# Replacements at a nanobody paratope facing a putative pterin-4-alpha-carbinolamine dehydratase

## Starting design and its placement

The target was a putative pterin-4-alpha-carbinolamine dehydratase from Bacteria, and the sequence used may be one domain of it. The binder was a nanobody, numbered sequentially along the chain shown. All structures and outcomes described here were computed, not measured, so experiments could give a different picture.

Target sequence: MNLMELASKKCIPCSTDATPMAREEAEKLVRALNGWSPAEFNGILKLQKDFIFKNFKEAIAFTNKVADIAEAEGHHPNIRIHKWNHVEIENFTHKINGLSENDFILAAKIDSITRSESTNTSE

Starting nanobody sequence: EVQLVESGGGLVQAGGSLRLSCVASGIDSGDFFMAWYRQPPGNERDWVATILNDQTAYADSVKGRFTVSRDNAKNTLYLQMNSLEPEDTATYYCWDVLTSIWGQGTLVTVSS

The two are predicted to dock like this:
């Protein structure tokens, strides 16, 4: 599964009966993403990436795009603007205190809106 | 609000071609992030192709036969379908990835 395939999915509400994703499965899915890390905080596995922008206005503009995606999907990340031009995104599923596929779908959509800002000359 | 209207479906013989259109309104032309899905009779919707500005991705079943494209001036998404097979028979939907809005669909029937 590649980035565009994962980003093309829609988030599905998670039941409280679902169990959190194992680290091994999370590490497989993270390979479809660019620069996200599964990391454990207080026994809860989360998915994290820090984005760096040219300036504060670009960091805010990115944050607003992330908000639009999260609202449409009904799945919301933690967002922290810091160091004036950094935006840290942290995904996890509160209902299961861990990771679900939704956290990776959201990450893939977020990666997709930043790909056009790179100096990448392919496709 | 985003509104999507598909057109171009119809009956076509196996081996033939069709071009589907999806006219979008209410979308800011800054980011064009849309997909085609299809729903074969009695089945769930399956992903077909996605476009993000100038980047594209395809389901394995359609690679080399289908091409997704866009016309920014018309806010229109296209799906060029070549070498059609009976298993391509489905209702085809456009989907705005960022707003999660669906069109109403257009039926494609491929006869053998």
């Amino acid at each position: 599964m590649n980035l565009m395939e994962l980003a093309s999915k829609k988030c599905i509400p998670c039941s409280t009966d679902a169990t959190p994703m194992a680290r091994e499965e999370a590490e497989k899915l993270v390979r479809a993403l660019n620069g996200w890390s599964p990391a454990e905080f207080n026994g809860i596995l989360k998915l994290q990436k820090d984005f760096i922008f040219k300036n504060f206005k670009e960091a805010i503009a990115f944050t607003n795009k992330v908000a639009d995606i999260a609202e449409a999907e009904g799945h919301h990340p933690n967002i922290r603007i810091h160091k004036w031009n950094h935006v840290e995104i942290e995904n996890f599923t509160h209902k299961i205190n861990g990771l679900s596929e939704n956290d990776f779908i959201l990450a893939a959509k977020i990666d997709s809106i930043t790909r056009s800002e790179s100096t990448n000359t392919s496709e | 609000e985003v509104q999507l209207v598909e057109s171009g479906g119809g009956l076509v013989q196996a081996g033939g071609s069709l071009r589907l259109s999806c006219v979008a309104s209410g979308i800011d032309s800054g980011d064009f992030f849309m997909a085609w899905y299809r729903q074969p009779p009695g089945n769930e919707r399956d992903w077909v192709a996605t476009i993000l500005n100038d980047q594209t991705a395809y389901a394995d079943s359609v690679k080399g036969r289908f091409t997704v494209s866009r016309d920014n001036a018309k806010n229109t998404l296209y799906l060029q379908m070549n070498s059609l097979e009976p298993e391509d028979t489905a209702t085809y939907y456009c989907w705005d990835v960022l707003t999660s809005i669906w069109g109403q669909g257009t039926l494609v029937t491929v006869s053998s």

In the modelled complex, the nanobody sat on a surface built from several target helices and the loops beside them. CDR2 covered the target's N-terminal helix: binder T50 touched target M4 and hydrogen-bonded to S8, while L52 and A57 also rested on M4. Q55 hydrogen-bonded to R115. Framework residues joined in, with W47 against E5 and S8, and Y37 bonded to the backbone of S8. D60 lay close to E5, which has the same charge.

In CDR1, D31 formed a salt bridge with target K65, and F33 lay against S112. CDR3 supplied W95 against K10, V97 against K109, L98 against I69 and I113, and S100 hydrogen-bonded to K10. The site therefore mixed greasy patches with lysines and small polar groups.

## T50Q with W95E

The first candidate carried two replacements, T50Q in CDR2 and W95E in CDR3. It was predicted to impair binding by a large margin, and the starting design remained the running best. T50 had touched target M4 and bonded to S8, and W95 had covered K10. With both changed, the model gave no dependable placement, so the new contacts cannot be read. Losing the broad tryptophan ring may have contributed, but the pair cannot be separated.

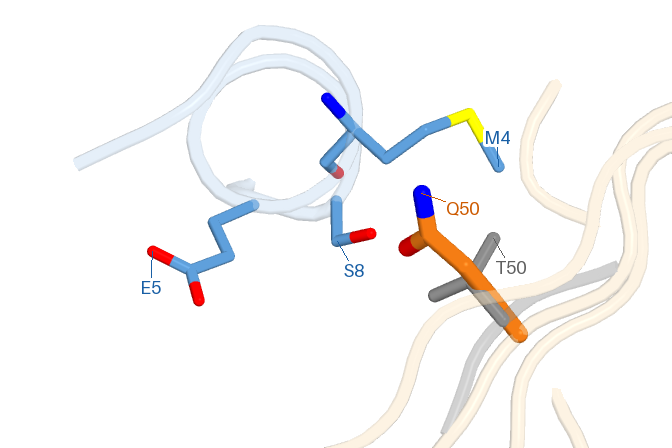
T50Q, with the variant laid onto the earlier design's pose; the old side chain is gray, the new one orange, and target residues M4, E5 and S8 are blue. Each close-up shows one of several predicted models, with close polar atoms joined by dashes; some don't hold up in repeat predictions, and the text doesn't count them.

## T50S

This candidate changed position 50 alone, replacing threonine with serine. It was predicted to improve binding by a large margin and became the running best, so S50 was carried forward. The hydrogen bond to target S8 survived, while the contact with M4 was lost. Elsewhere, binder D31 gained hydrogen bonds to the side chain and backbone of T114. Serine keeps the hydroxyl but lacks threonine's methyl group, which may have let the nanobody settle more favorably.

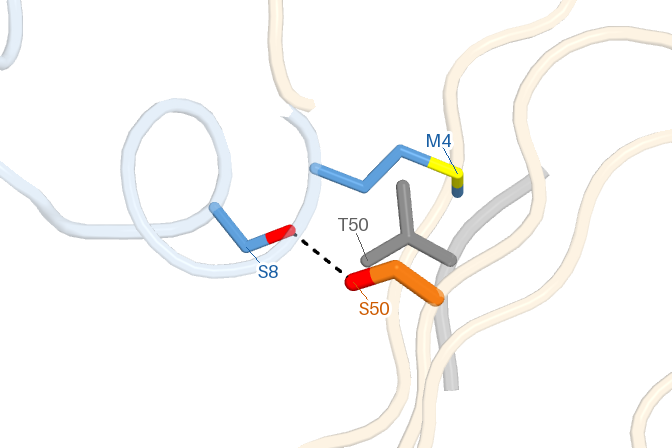
T50S, shown with target residues M4 and S8.

## G30D

Here glycine 30 in CDR1, which had no steady contact with the target, became aspartate. Binding was predicted to stay about the same, so G30 was retained. The new acid only grazed target K65. Opposite charges attract, but so slight a contact probably added little.

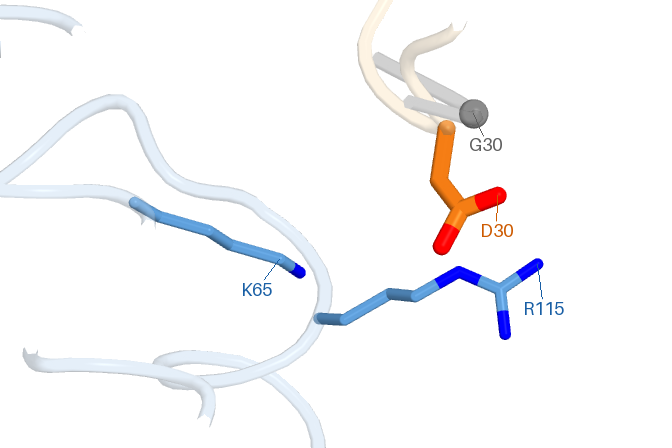
G30D, shown with target residues K65 and R115.

## M34I

This replacement exchanged one hydrophobic CDR1 side chain for another. The candidate was predicted to improve binding, and I34 joined S50 in the running best. Neither M34 nor I34 made a steady contact with the target. In CDR3, V97 gained a contact with target K109 while L98 lost one with the same residue. That trade does not clearly explain the gain; an indirect effect through the nanobody's own packing is possible but not shown.

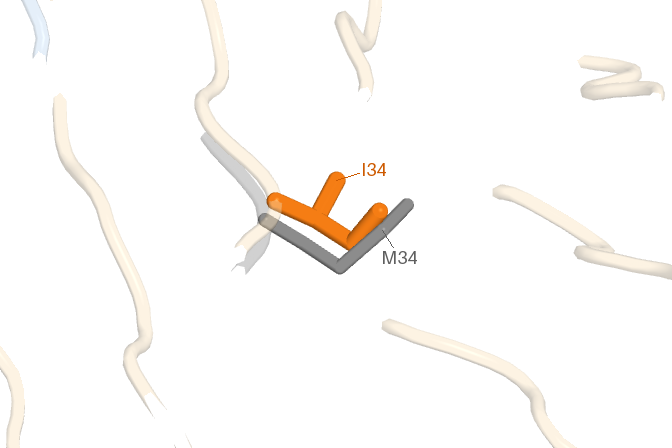
M34I, where no target residue is close enough to be drawn.

## T56Y with A57S

Two neighboring CDR2 residues changed together: threonine 56 to tyrosine and alanine 57 to serine. The candidate was predicted to impair binding by a large margin, and neither replacement was kept. T56 had brushed target M4, and A57 had rested against it. In the variant, the nanobody adopted a different pose, with Y56 lacking steady contact and S57 only skimming N120. The added bulk of tyrosine may have been hard to fit, although the serine could also have mattered.

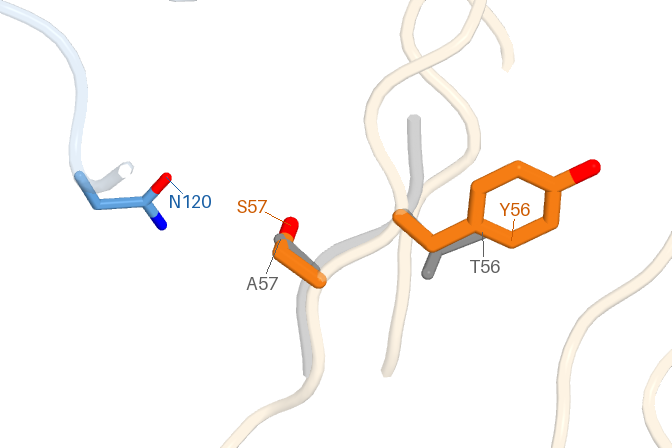
T56Y and A57S, with the old binder laid onto the new pose and target residue N120 drawn.

## S100L

At position 100 in CDR3, a small polar serine gave way to leucine. This was predicted to impair binding, and S100 stayed. The serine had hydrogen-bonded to target K10 and touched A72. Leucine lay against K10, A72 and E73, and V97 gained a contact with S8 and a backbone hydrogen bond to K109. Wider contact did not bring a better prediction, perhaps because leucine's side chain cannot hydrogen-bond and here met charged neighbors.

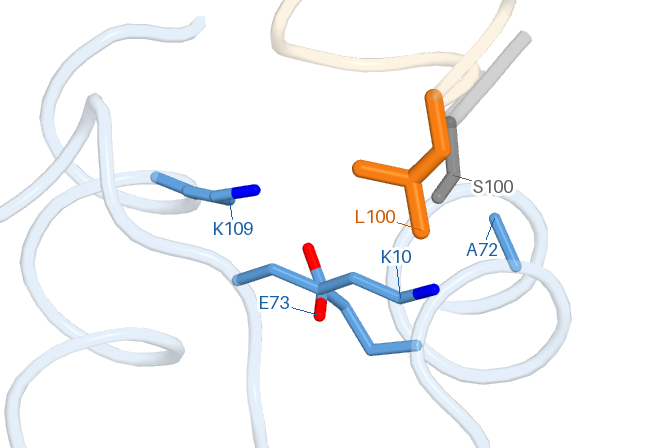
S100L, shown with target residues K10, A72, E73 and K109.

## W95L

This candidate replaced the CDR3 tryptophan at position 95 with leucine. It was predicted to impair binding, so W95 remained. In the running best, the tryptophan lay across target S8, K9 and K10; leucine only brushed K10. F33 picked up M4 and G30 gained a backbone hydrogen bond to T114, but D31 lost its packing against T114, and V97 lost K109. The smaller, non-aromatic side chain probably could not cover the same lysine-rich patch.

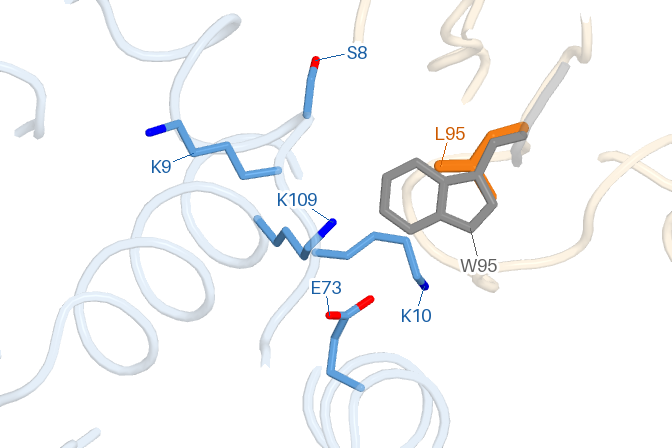
W95L, shown with target residues S8, K9, K10, E73 and K109.

## N53I

Asparagine 53 in CDR2, which had lightly touched target T114, was replaced with isoleucine. The candidate was predicted to impair binding, and N53 was kept. I53 made no steady contact, and the nearby D31 lost its packing against T114 as well as its hydrogen bonds to that residue's side chain and backbone. L98 gained I113 in partial exchange. A purely hydrophobic side chain seems a poor match for this polar corner.

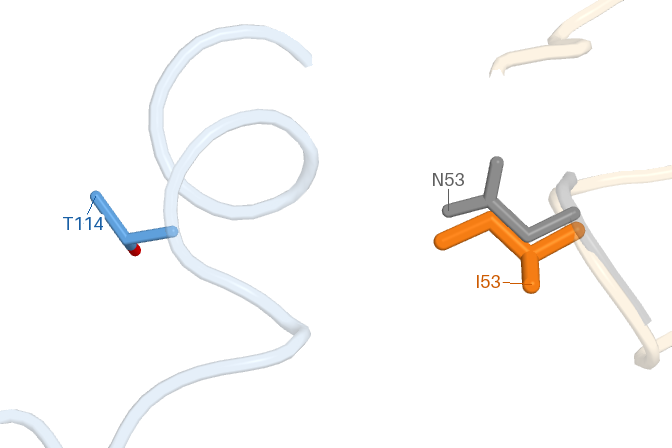
N53I, shown with target residue T114.

## F33S with T99D

One replacement fell in CDR1, phenylalanine 33 to serine, and the other in CDR3, threonine 99 to aspartate. Together they were predicted to impair binding by a large margin, so both original residues stayed. F33 had rested against target A7 and S112, whereas T99 had only grazed A72. No reliable pose emerged for the variant. Removal of the large aromatic ring is a plausible cause, but the added negative charge cannot be excluded.

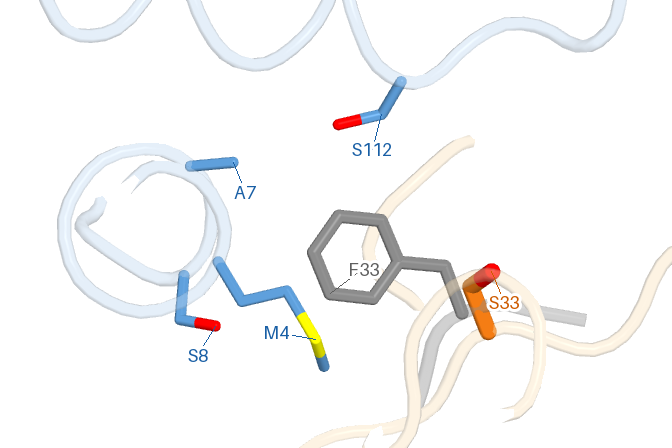
F33S, with the variant laid onto the earlier design's pose and target residues M4, A7, S8 and S112 drawn.

## S50L with L98W

This candidate placed larger hydrophobic side chains at two positions, leucine at 50 in CDR2 and tryptophan at 98 in CDR3. It was predicted to impair binding by a large margin, and S50 and L98 were retained. S50 had hydrogen-bonded to target S8, and L98 had lain against I69. The model could not place the variant with confidence. Leucine cannot replace serine's hydrogen bond, and tryptophan is much bulkier than leucine; either change, or both, may have been responsible.

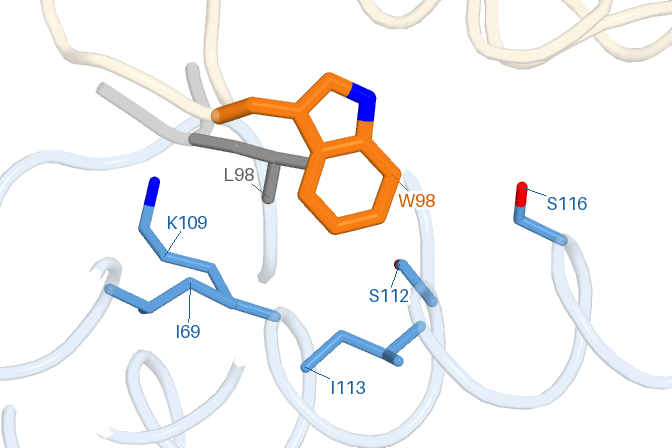
L98W, shown with target residues I69, K109, S112, I113 and S116.

## F33V with S50G

Both replacements trimmed side chains: phenylalanine 33 to valine in CDR1, and serine 50 to glycine in CDR2. The candidate was predicted to impair binding by a large margin, leaving the running best unchanged. It gave up the ring that had touched target A7 and S112 and the hydroxyl that had bonded to S8. Again, no trustworthy pose was obtained. Loss of side-chain contact is a likely factor, though its division between the two positions is unknown.

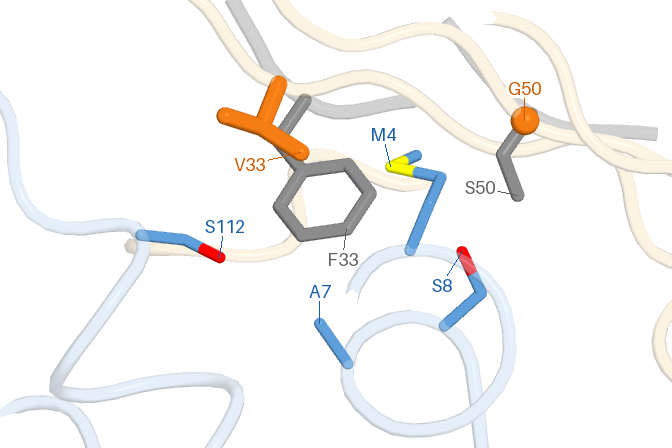
F33V and S50G, shown with target residues M4, A7, S8 and S112.

## D28T with L98F

Aspartate 28 in CDR1 became threonine, and leucine 98 in CDR3 became phenylalanine. The pair was predicted to improve binding, and both were carried forward with S50 and I34. Position 28 had no steady target contact before or after. At position 98, leucine had touched only I69, while phenylalanine reached I69, K109, S112 and I113. The broader aromatic surface may have helped, but without either replacement tested alone, the gain belongs to the pair.

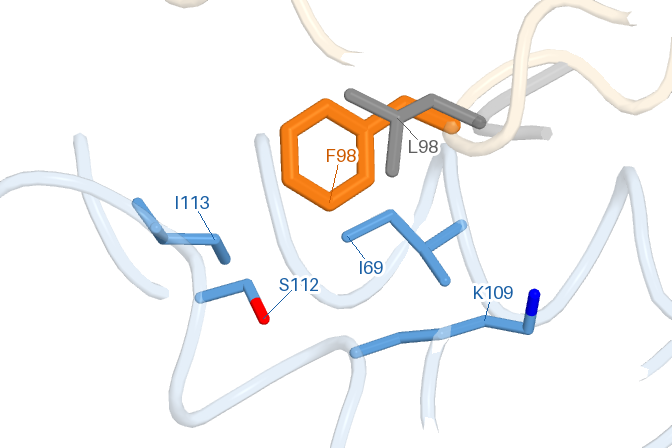
L98F, shown with target residues I69, K109, S112 and I113.

## L52F

In CDR2, leucine 52 was replaced with phenylalanine. This candidate was predicted to impair binding, so L52 stayed. The new ring kept leucine's contacts with target M4 and S112 and added R115. Meanwhile, the S29 backbone lost its hydrogen bond to K65, N53 lost its bond to T114, and D31 no longer packed against T114. The larger side chain may have gained local contact at the expense of CDR1 and its surroundings.

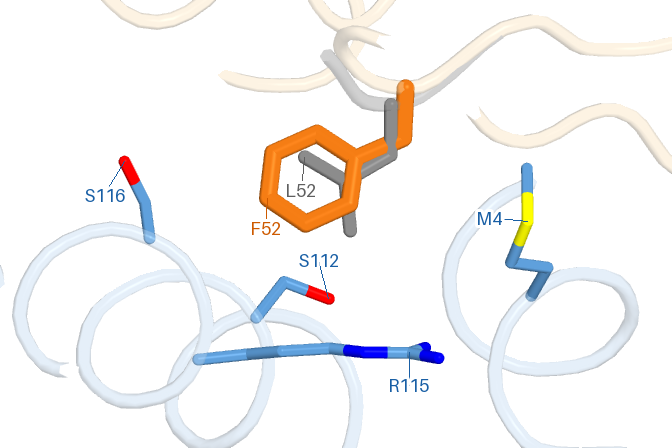
L52F, shown with target residues M4, S112, R115 and S116.

## V97Q

A single CDR3 replacement turned valine 97 into glutamine. It was predicted to impair binding by a large margin, and V97 was retained. Valine had rested against target K109, presumably along the nonpolar part of the lysine side chain. With glutamine, the model offered no confident placement. Swapping a compact hydrophobic group for a longer polar one probably suited this spot badly, and here no second replacement clouds the result.

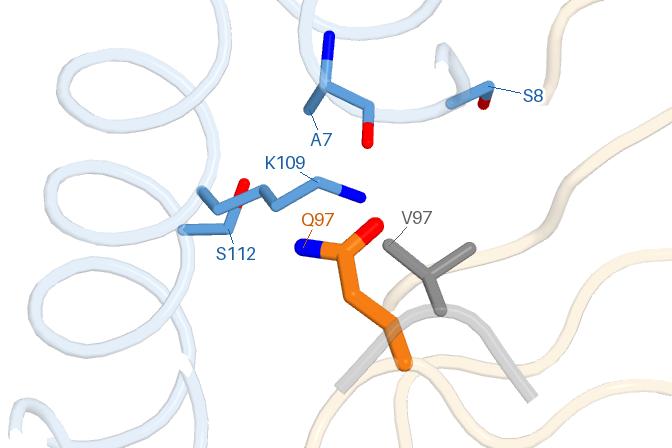
V97Q, shown with target residues A7, S8, K109 and S112.

## S50T

This candidate returned position 50 to threonine, now in the context of I34, T28 and F98. It was predicted to impair binding, so S50 remained. Threonine kept the hydrogen bond to target S8 and regained contact with M4, which Q55 also touched. Yet the S29 backbone lost its bond to K65, N53 lost its bond to T114, and F98 lost K109. The extra methyl group may again have forced a less favorable fit.

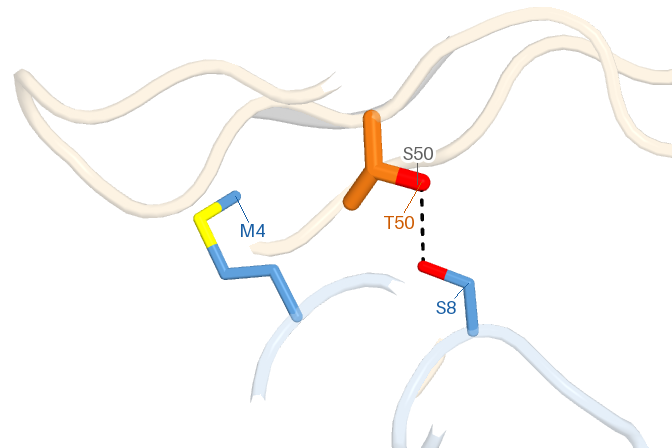
S50T, shown with target residues M4 and S8.

## L52Q

Leucine 52 in CDR2 was this time replaced with glutamine. Binding was predicted to stay about the same, and L52 was kept. Leucine's packing against target M4 and S112 gave way to a hydrogen bond to the backbone of S112. F33 and S50 gained contact with M4, and the G30 backbone bonded to T114, but D31 lost its hydrogen bonds to T114 and the S29 backbone lost K65. A polar contact appears to have offset the lost hydrophobic one.

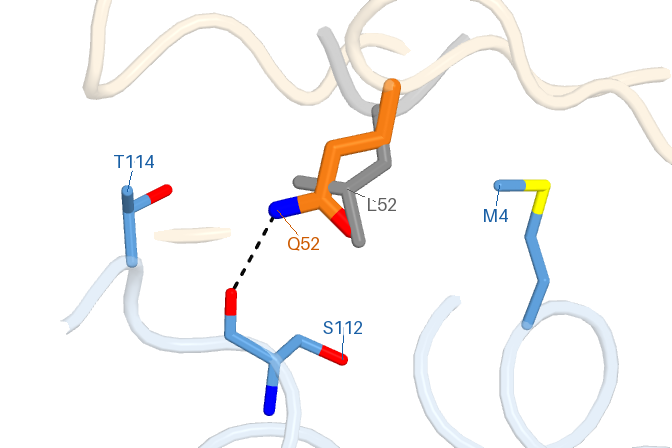
L52Q, shown with target residues M4, S112 and T114.

## D54S

Aspartate 54 in CDR2 was replaced with serine, removing a negative charge. The predicted effect on binding was negligible, and D54 was retained. Neither side chain made a steady contact with the target, which fits the flat result.

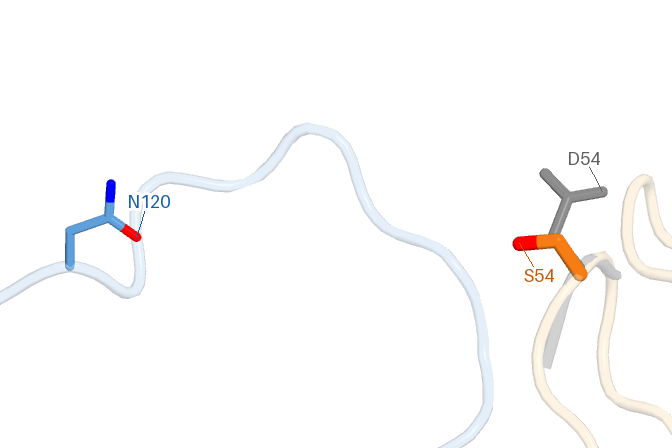
D54S, shown with target residue N120.

## V97I

Valine 97 in CDR3 became isoleucine, a slightly larger hydrophobic residue. The candidate was predicted to impair binding, and V97 stayed. Isoleucine kept target K109 and added S8, while Q55 gained M4 and a hydrogen bond to R115. In return, D31 lost both hydrogen bonds to T114, and the S29 backbone lost its bond to K65. Even one extra carbon may have been too much for this position.

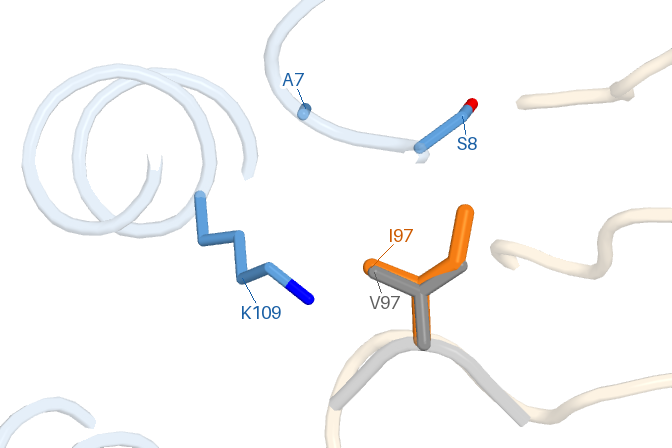
V97I, shown with target residues A7, S8 and K109.

## The final design

The overall best design carried D28T, M34I, T50S and L98F, and was predicted to bind far better than the starting nanobody.

Final nanobody sequence: EVQLVESGGGLVQAGGSLRLSCVASGITSGDFFIAWYRQPPGNERDWVASILNDQTAYADSVKGRFTVSRDNAKNTLYLQMNSLEPEDTATYYCWDVFTSIWGQGTLVTVSS

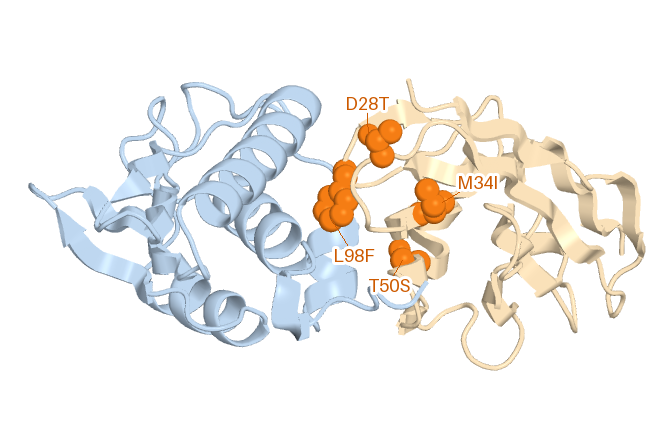
The whole final complex, with the target in pale blue, the binder in pale orange, and the side chains that differ from the start as orange spheres.

## What this target wants from a binder

The predictions favor a compact polar residue at binder position 50, opposite target S8. Serine beat threonine in both direct comparisons, even though threonine touched more of M4. Glutamine, leucine and glycine appeared there only in losing pairs, so their individual effects remain uncertain.

In CDR3, a broad aromatic at position 95 suited target S8, K9 and K10; leucine was worse, and glutamate failed alongside T50Q. Position 97 favored valine against K109, with isoleucine worse and glutamine much worse. Phenylalanine at 98 is a promising match for I69, K109, S112 and I113, although it arrived with D28T, and tryptophan was tried only beside S50L. At 100, small, polar serine was preferred to leucine near K10 and A72.

In CDR1, phenylalanine at 33 probably matters against A7 and S112, but both attempts to replace it included a second change. Isoleucine at 34 was favored without a clear contact-based reason. In CDR2, asparagine at 53 was preferred to isoleucine near T114. Position 52 accepted leucine or glutamine about equally beside M4 and S112, but not phenylalanine. Positions 30 and 54 tolerated the single changes tried.

The main thing to avoid is judging a replacement by local contact alone. S100L, L52F, S50T and V97I all gained contacts at the changed position, yet each was predicted to bind less well. The predictions favor side chains matched in size and polarity to their own patch, without disturbing neighboring loops.